Student: The target is a DUF1436 family protein from Neisseria: MENKLENQYFASLYANEKAFVVQTQSGFRLLMLDTLFPPHILLPDIDNNLLGQAVFKALKNSRTFKYGSEEYKNFFEPKQRVQRYNQWVDHVRETLGYKTKSALFRKMMMCSINMNSKEIVISPNKHIRSDAWEGIDEKDIIMPADSNCLEIGLGVKQALSYCK

The starting minibinder is: MLDLRDNQRKYQIPGLVVPAEQYDIVMAAKRKNPDMTLEEFIKFMKENGSDLSDAEVEVLHNIFFQ

Computed backbone of the complex, before any changes:
Amino acid sequence: MENKLENQYFASLYANEKAFVVQTQSGFRLLMLDTLFPPHILLPDIDNNLLGQAVFKALKNSRTFKYGSEEYKNFFEPKQRVQRYNQWVDHVRETLGYKTKSALFRKMMMCSINMNSKEIVISPNKHIRSDAWEGIDEKDIIMPADSNCLEIGLGVKQALSYCK
Amino acid sequence: MLDLRDNQRKYQIPGLVVPAEQYDIVMAAKRKNPDMTLEEFIKFMKENGSDLSDAEVEVLHNIFFQ
Repeated sequence: MENKLENQYFASLYANEKAFVVQTQSGFRLLMLDTLFPPHILLPDIDNNLLGQAVFKALKNSRTFKYGSEEYKNFFEPKQRVQRYNQWVDHVRETLGYKTKSALFRKMMMCSINMNSKEIVISPNKHIRSDAWEGIDEKDIIMPADSNCLEIGLGVKQALSYCK
Repeated sequence: MLDLRDNQRKYQIPGLVVPAEQYDIVMAAKRKNPDMTLEEFIKFMKENGSDLSDAEVEVLHNIFFQ
């Protein structure tokens, strides 16, 4: 029956030669882009402390919707999900100067980030096709939940070194 | 250090993060019947131990059975 009892916070971090893109993820058991919170689009040479600040902000904005609530129903509605995804892709693509979705994602690395009351976990992923990634076993970067923003930014850099 | 098994390997697109255990069930459904209706898929997911809500299962059906 029961899985998780405590609040968890989620974000995704994308990286290529042009930018870091940090995006709040929200949902229930499935997580999806939460475009109530626009992506943090950051230069690739950003200071590690500032990178960590963006990650922490994106994590803390993460929402977990109560099953059956109006917010839950609206968030998981298929047309709204598709609209949020398409708008997000168009925004990021245009901001970074890519002509197509394929070009945007071609060399994009991705990490999944989650936080609970005890830990922050940064998980590197393997790029498996255009806009899809799969996790890599036994490469998670794990730190205490009270880690400072510099430590978070350094952890992101370490996780990115494992991305494929 | 805690084992965050629910956050192990996941199939991920920018619009969706699917826990690995749920993704495996989805792929089994596609192997059995790639044209499964939503109603059939909801039943399949429940029979295979998924605890996703019907609304979440509908998202998966929309993505993987279009």

All structures and binding effects here are computed predictions, not measurements.

The first mutant carries p.Glu56Phe, p.Glu58Gln and p.Leu60Ile. These binder helix positions touch the target: Glu56 hydrogen-bonds to the Arg29 and Leu30 backbone, Glu58 meets Pro78, and Leu60 meets Leu30. Could this cost some grip?

Tutor: Yes, the predicted grip loosens, and no reliable pose emerges. Phenylalanine cannot make glutamate's hydrogen bonds, which may contribute.

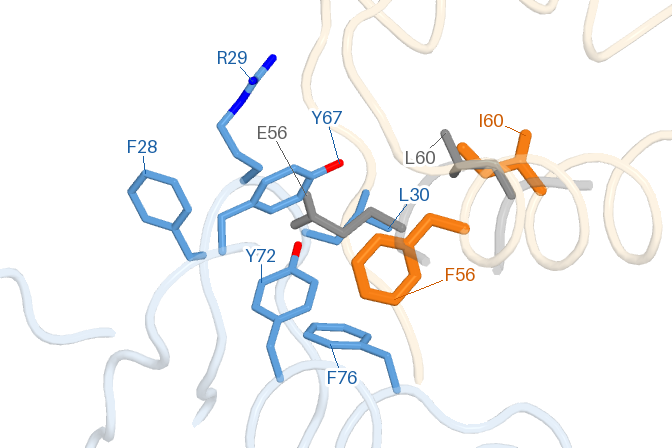
p.Glu56Phe and p.Leu60Ile near target Arg29 and Leu30, with old side chains gray, new ones orange and target residues blue. The close-ups each come from a single predicted structure, whose polar contacts are dashed; some don't hold up in repeat predictions, and the text doesn't count them.

Student: Binder Leu4 touches target Val121, Lys10 pairs with Gly135's backbone, and Ala55 grazes Tyr72 and Phe76. True or false: p.Leu4Pro, p.Lys10Leu and p.Ala55Phe would boost affinity.

Tutor: True, predicted affinity rises, and this becomes the parent sequence. The pose shifts: Pro4 meets target Phe10, Leu10 keeps the pairing, and Phe55 rests against Tyr72, Lys73 and Phe76. Better coverage of that aromatic patch plausibly helps.

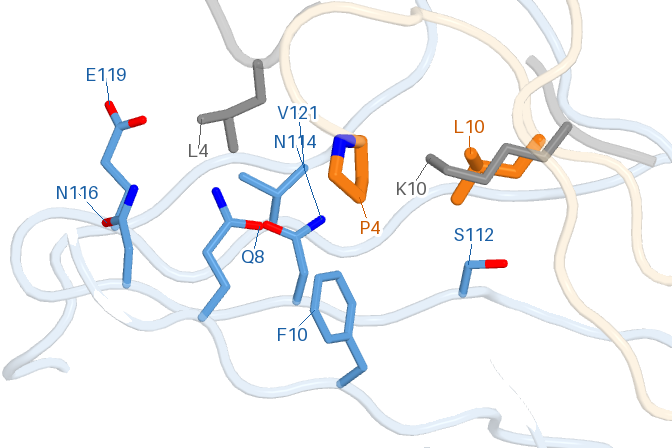
p.Lys10Leu and p.Leu4Pro near target Phe10 and Val121.

Student: Are p.Pro4Trp, p.Arg9Leu and p.Gln12Ser an improvement or a regression? Pro4 touches target Phe10; on the binder's first strand, Arg9 salt-bridges Glu134 and Asp137, and Gln12 hydrogen-bonds to Ser12 and Tyr14.

Tutor: Neither; they are predicted on par, so the parent stays. The salt bridges and those hydrogen bonds disappear, perhaps offset by Trp4 spreading onto target Gln8, Arg29 and Leu31.

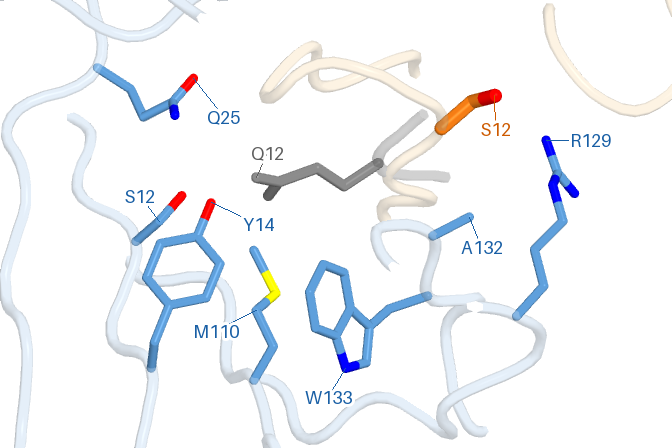
p.Gln12Ser near target Ser12, Tyr14 and Trp133.

Student: Binder Arg5 salt-bridges target Glu119, Leu52 touches Arg29, and Glu56 bonds to Arg29 and Tyr72. Does the p.Arg5Ile, p.Leu52Ser, p.Glu56Ile mutant bind less well?

Tutor: Yes, less well in the prediction, with uncertain placement. Again, position 56 may need a polar tip.

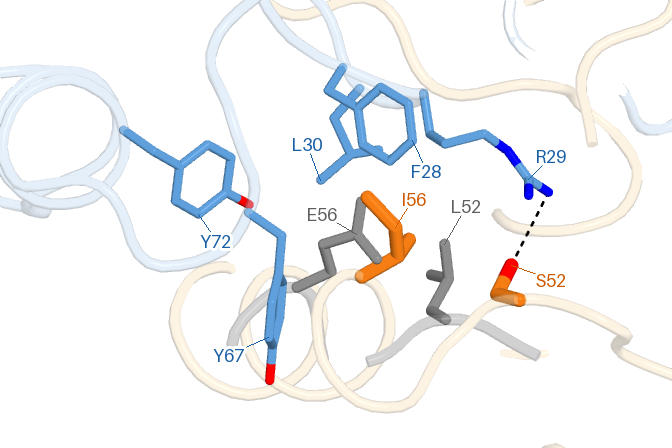
p.Glu56Ile and p.Leu52Ser near target Arg29 and Tyr72.

Student: How would p.Leu52Met, p.Phe55Tyr and p.Val59His change the interaction? The old residues cover target Arg29, the aromatic patch, and Leu30 with Phe76, respectively.

Tutor: They are predicted to weaken it. No dependable pose explains why, though added polarity may suit this greasy surface poorly.

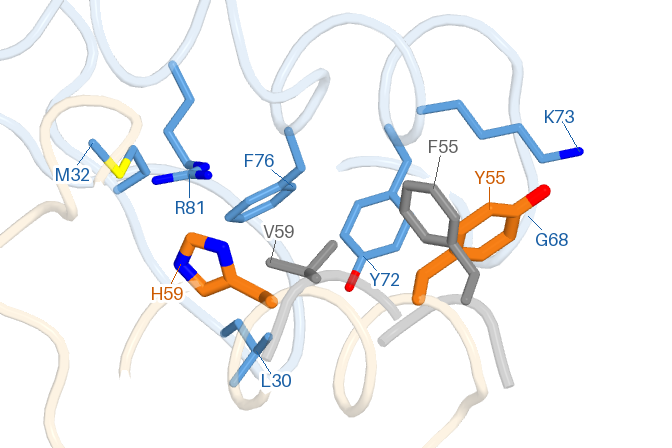
p.Phe55Tyr and p.Val59His, overlaid on the parent's pose, near target Tyr72 and Phe76.

Student: Are p.Pro4Val, p.Arg9Pro and p.Leu52Lys affinity-enhancing or affinity-reducing? Pro4 meets target Phe10, Arg9 meets Glu134 and Asp137, and Leu52 meets Arg29.

Tutor: Expected to be reducing, with the pose unresolved. Proline might disrupt the strand, and lysine might repel Arg29.

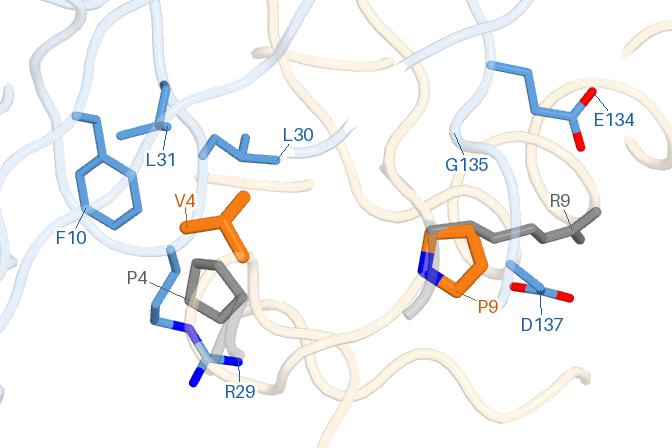
p.Pro4Val and p.Arg9Pro near target Phe10 and Glu134.

Student: Could p.Arg5Lys, p.Leu16Lys and p.Val17Ile cost grip? Arg5 meets target Glu119; on the binder's second strand, Leu16 touches Met32 and Val17 pairs with Leu31.

Tutor: Yes, the modelled grip loosens, leaving no trustworthy pose. Placing a charge against Met32 is one possible cause.

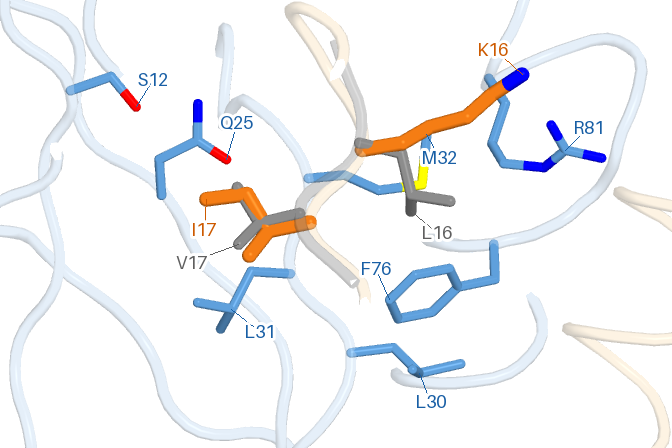
p.Val17Ile and p.Leu16Lys near target Leu31 and Met32.

Student: Binder Asp3 hydrogen-bonds to target Gln8, Tyr11 to Glu134, and Phe55 covers the aromatic patch. True or false: p.Asp3Val, p.Tyr11Val and p.Phe55Leu would boost affinity.

Tutor: False; predicted affinity stays about level, and the parent remains. Both hydrogen bonds go, but Val11 still touches Glu134 and Leu55 reaches Tyr72 and Phe76, suggesting that nonpolar bulk suffices there.

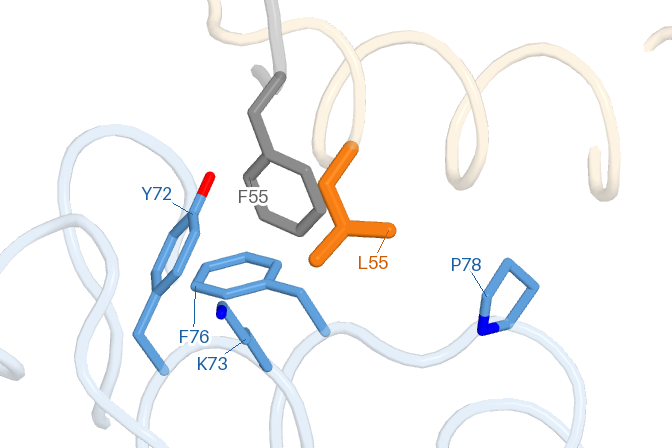
p.Phe55Leu near target Tyr72, Lys73 and Phe76.

Student: Arg5 bridges to target Glu119, Pro19 brushes Arg29 and Leu30, and Ser53 hydrogen-bonds to Tyr67. Are p.Arg5Trp, p.Pro19Ser and p.Ser53Phe an improvement or a regression?

Tutor: Neither, by prediction, so they are dropped. Trp5 finds target Phe10 and Leu31, Phe53 meets Tyr67 and Gly68, and Ser19 has no lasting contact. New packing may merely balance lost interactions.

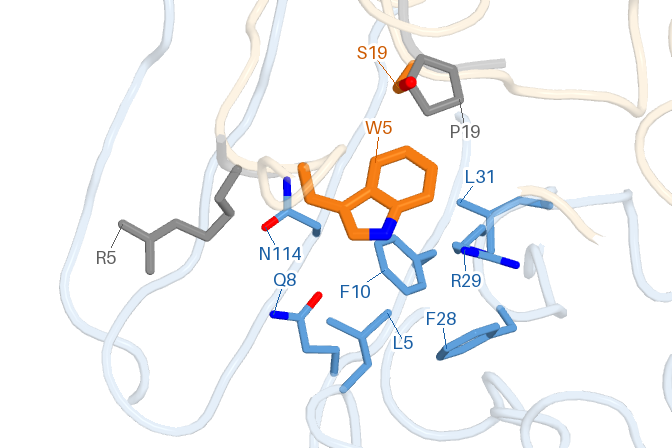
p.Arg5Trp and p.Pro19Ser near target Phe10, Arg29 and Leu31.

Student: Does the p.Arg5Asn, p.Gly15Ala, p.Val59Ile mutant bind less well? Arg5 meets target Glu119, loop residue Gly15 skims Leu31 through Leu33, and Val59 touches Leu30 and Phe76.

Tutor: Yes, it is predicted to bind less well. Asn5 disengages and binder Arg9 loses Asp137, while Ala15 and Ile59 change little. The contacts identify no clear cause.

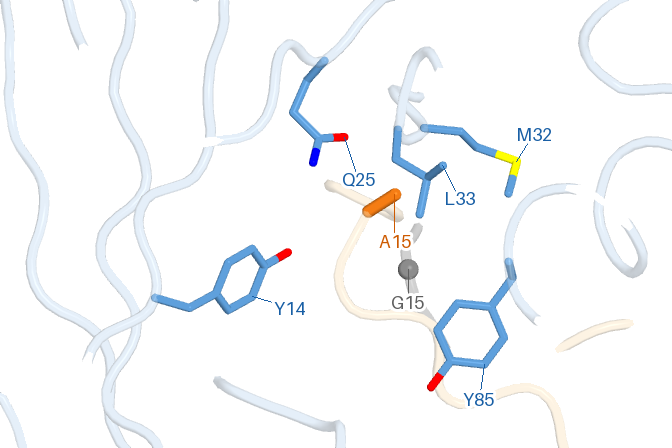
p.Gly15Ala near target Met32 and Leu33.

Student: Binder Leu2 touches target Arg29, Asp51 makes a backbone hydrogen bond with it, and Leu60 touches Leu30. How would p.Leu2Glu, p.Asp51Glu and p.Leu60Lys change the interaction?

Tutor: They would weaken it greatly, according to the prediction, with no credible pose. Exchanging leucines for charges could spoil packing or the binder's fold.

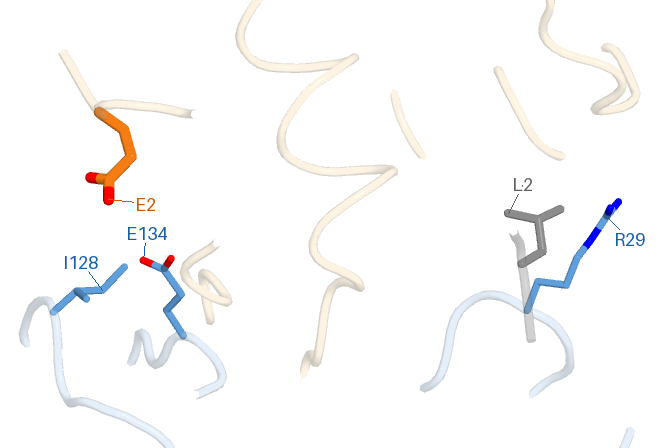
p.Leu2Glu, overlaid on the parent's pose, near target Arg29 and Glu134.

Student: Are p.Arg5Glu, p.Gln12Glu and p.Pro14Asp enhancing or reducing? Arg5 meets target Glu119, Gln12 bonds to Ser12 and Tyr14, and loop residue Pro14 touches Tyr85.

Tutor: Expected to be strongly enhancing, giving a new parent sequence. Glu5 makes no stable contact. Glu12 keeps its hydrogen bonds and adds packing against target Tyr14 and Trp133. Asp14 pairs with Asp131's backbone despite their like charges. Unlike proline, it has a backbone NH, which may extend the strand pairing, though no mutation is tested alone.

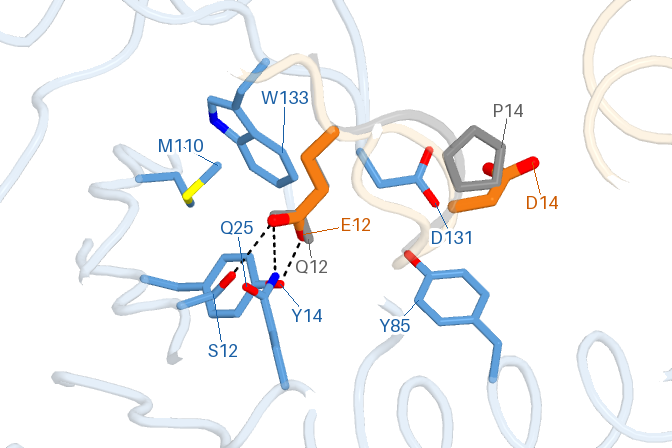
p.Gln12Glu and p.Pro14Asp near target Tyr14, Asp131 and Trp133.

Student: Could p.Arg9Tyr and p.Ile13His cost grip? Arg9 salt-bridges target Glu134 and Asp137, and Ile13 touches Ala132.

Tutor: Yes, the computed grip loosens. Tyr9 moves to Leu31, His13 only grazes Asp131, and binder Asp14 loses its pairing. Since the earlier Leu9 mutant tolerates losing the bridges, disturbed strand pairing may matter more.

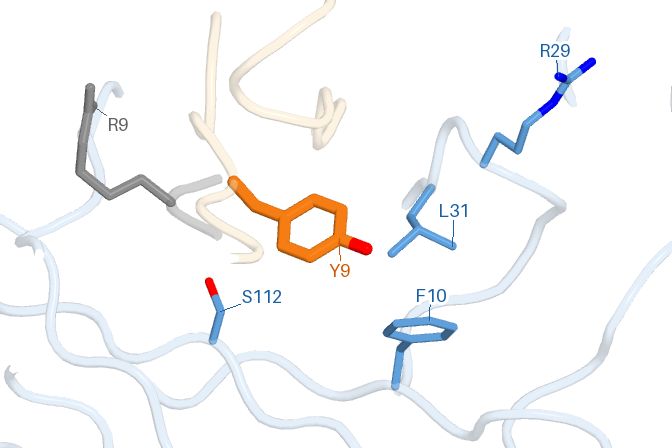
p.Arg9Tyr, with the parent overlaid on the new pose, near target Phe10 and Leu31.

Student: Binder Ser53 now just brushes target Arg29, while Glu56 salt-bridges it and touches Tyr67 and Tyr72. True or false: p.Ser53Ala and p.Glu56Gln would boost affinity.

Tutor: True, predicted affinity rises, and this becomes the parent. Ala53 makes only light contact. Gln56 hydrogen-bonds to Tyr72 and Phe28's backbone, nestling against Leu30 and Phe76. A neutral amide, able to donate and accept hydrogen bonds, may suit these nonpolar surroundings better than a charge.

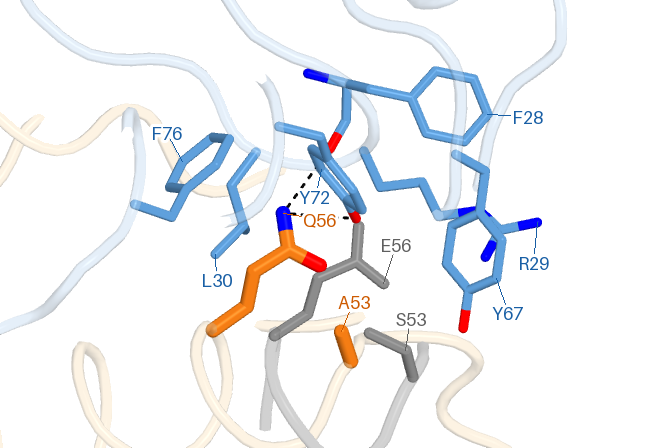
p.Glu56Gln and p.Ser53Ala near target Phe28, Tyr72 and Phe76.

Student: Are p.Asp14Tyr, p.Val18Ile and p.Gln56Glu an improvement or a regression? Asp14 makes backbone bonds with target Arg81 and Asp131, Val18 touches Leu30, and Gln56 bonds to Phe28 and Tyr72.

Tutor: A predicted regression. Tyr14 gains Tyr85 but loses Arg81, Ile18 disengages, and Glu56 trades the Phe28 bond for the Arg29 salt bridge. This fits a preference for glutamine without proving it.

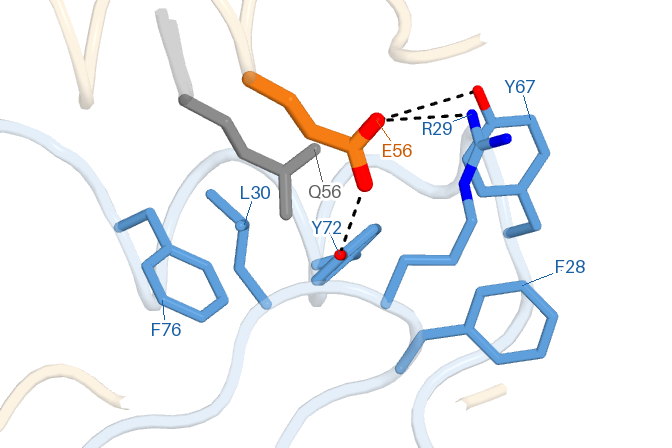
p.Gln56Glu near target Phe28, Arg29 and Tyr72.

Student: Binder Asp3 lacks a lasting contact, and Asn62 skims target Pro78. Does the p.Asp3Thr, p.Asn62His mutant bind less well?

Tutor: Yes, far less well in the prediction. Thr3 stays free and His62 just brushes Arg81 and Val82, so the contacts leave the drop unexplained.

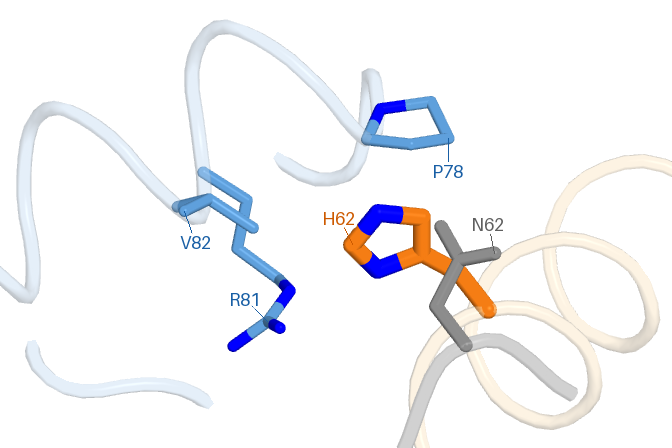
p.Asn62His near target Pro78, Arg81 and Val82.

Student: How would p.Glu12Val, p.Asp14Lys and p.Asp51Trp change the interaction? Glu12 bonds to target Ser12 and Tyr14, Asp14 to Arg81 and Asp131, and Asp51 salt-bridges Arg29.

Tutor: They are predicted to weaken it, shifting the pose. Val12 loses the side-chain hydrogen bonds and Trp51 the salt bridge. Lys14 bridges to Asp131 but approaches Lys101, and these costs probably outweigh that gain.

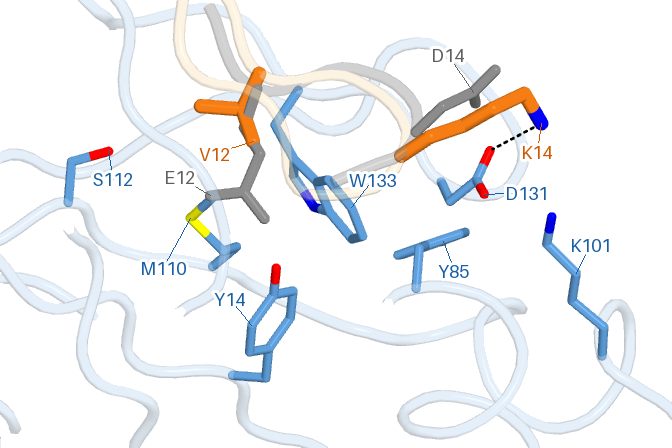
p.Glu12Val and p.Asp14Lys near target Tyr14, Lys101 and Asp131.

Student: Which design is best overall?

Tutor: The one carrying p.Leu4Pro, p.Arg5Glu, p.Lys10Leu, p.Gln12Glu, p.Pro14Asp, p.Ser53Ala, p.Ala55Phe and p.Glu56Gln. It has a confidently modelled interface and is predicted to bind far better than the start: MLDPEDNQRLYEIDGLVVPAEQYDIVMAAKRKNPDMTLEEFIKFMKENGSDLADFQVEVLHNIFFQ

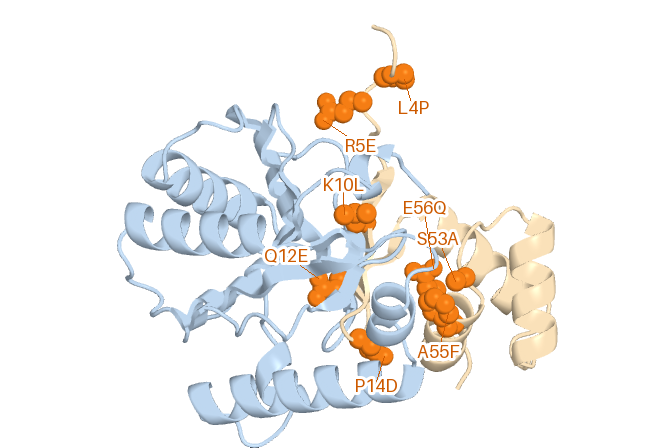
The final complex, with the target pale blue, the binder pale orange and side chains differing from the start as orange spheres.

Student: What does this target want from a binder?

Tutor: The predictions favor backbone pairing from binder positions 10, 12 and 14 to target Gly135, Trp133 and Asp131, and from 17 to Leu31. They favor glutamate at 12, reaching target Ser12 and Tyr14, and aspartate at 14. Around target Leu30, Tyr72 and Phe76, they favor nonpolar residues at 16, 18, 52 and 55 and glutamine at 56, with Asp51 beside Arg29 and Val59 nearby.

They disfavor hydrophobic residues at 56, lysine at 16, 52 or 60, and proline in the first strand. Because the mutations always come in groups, each individual preference remains an inference.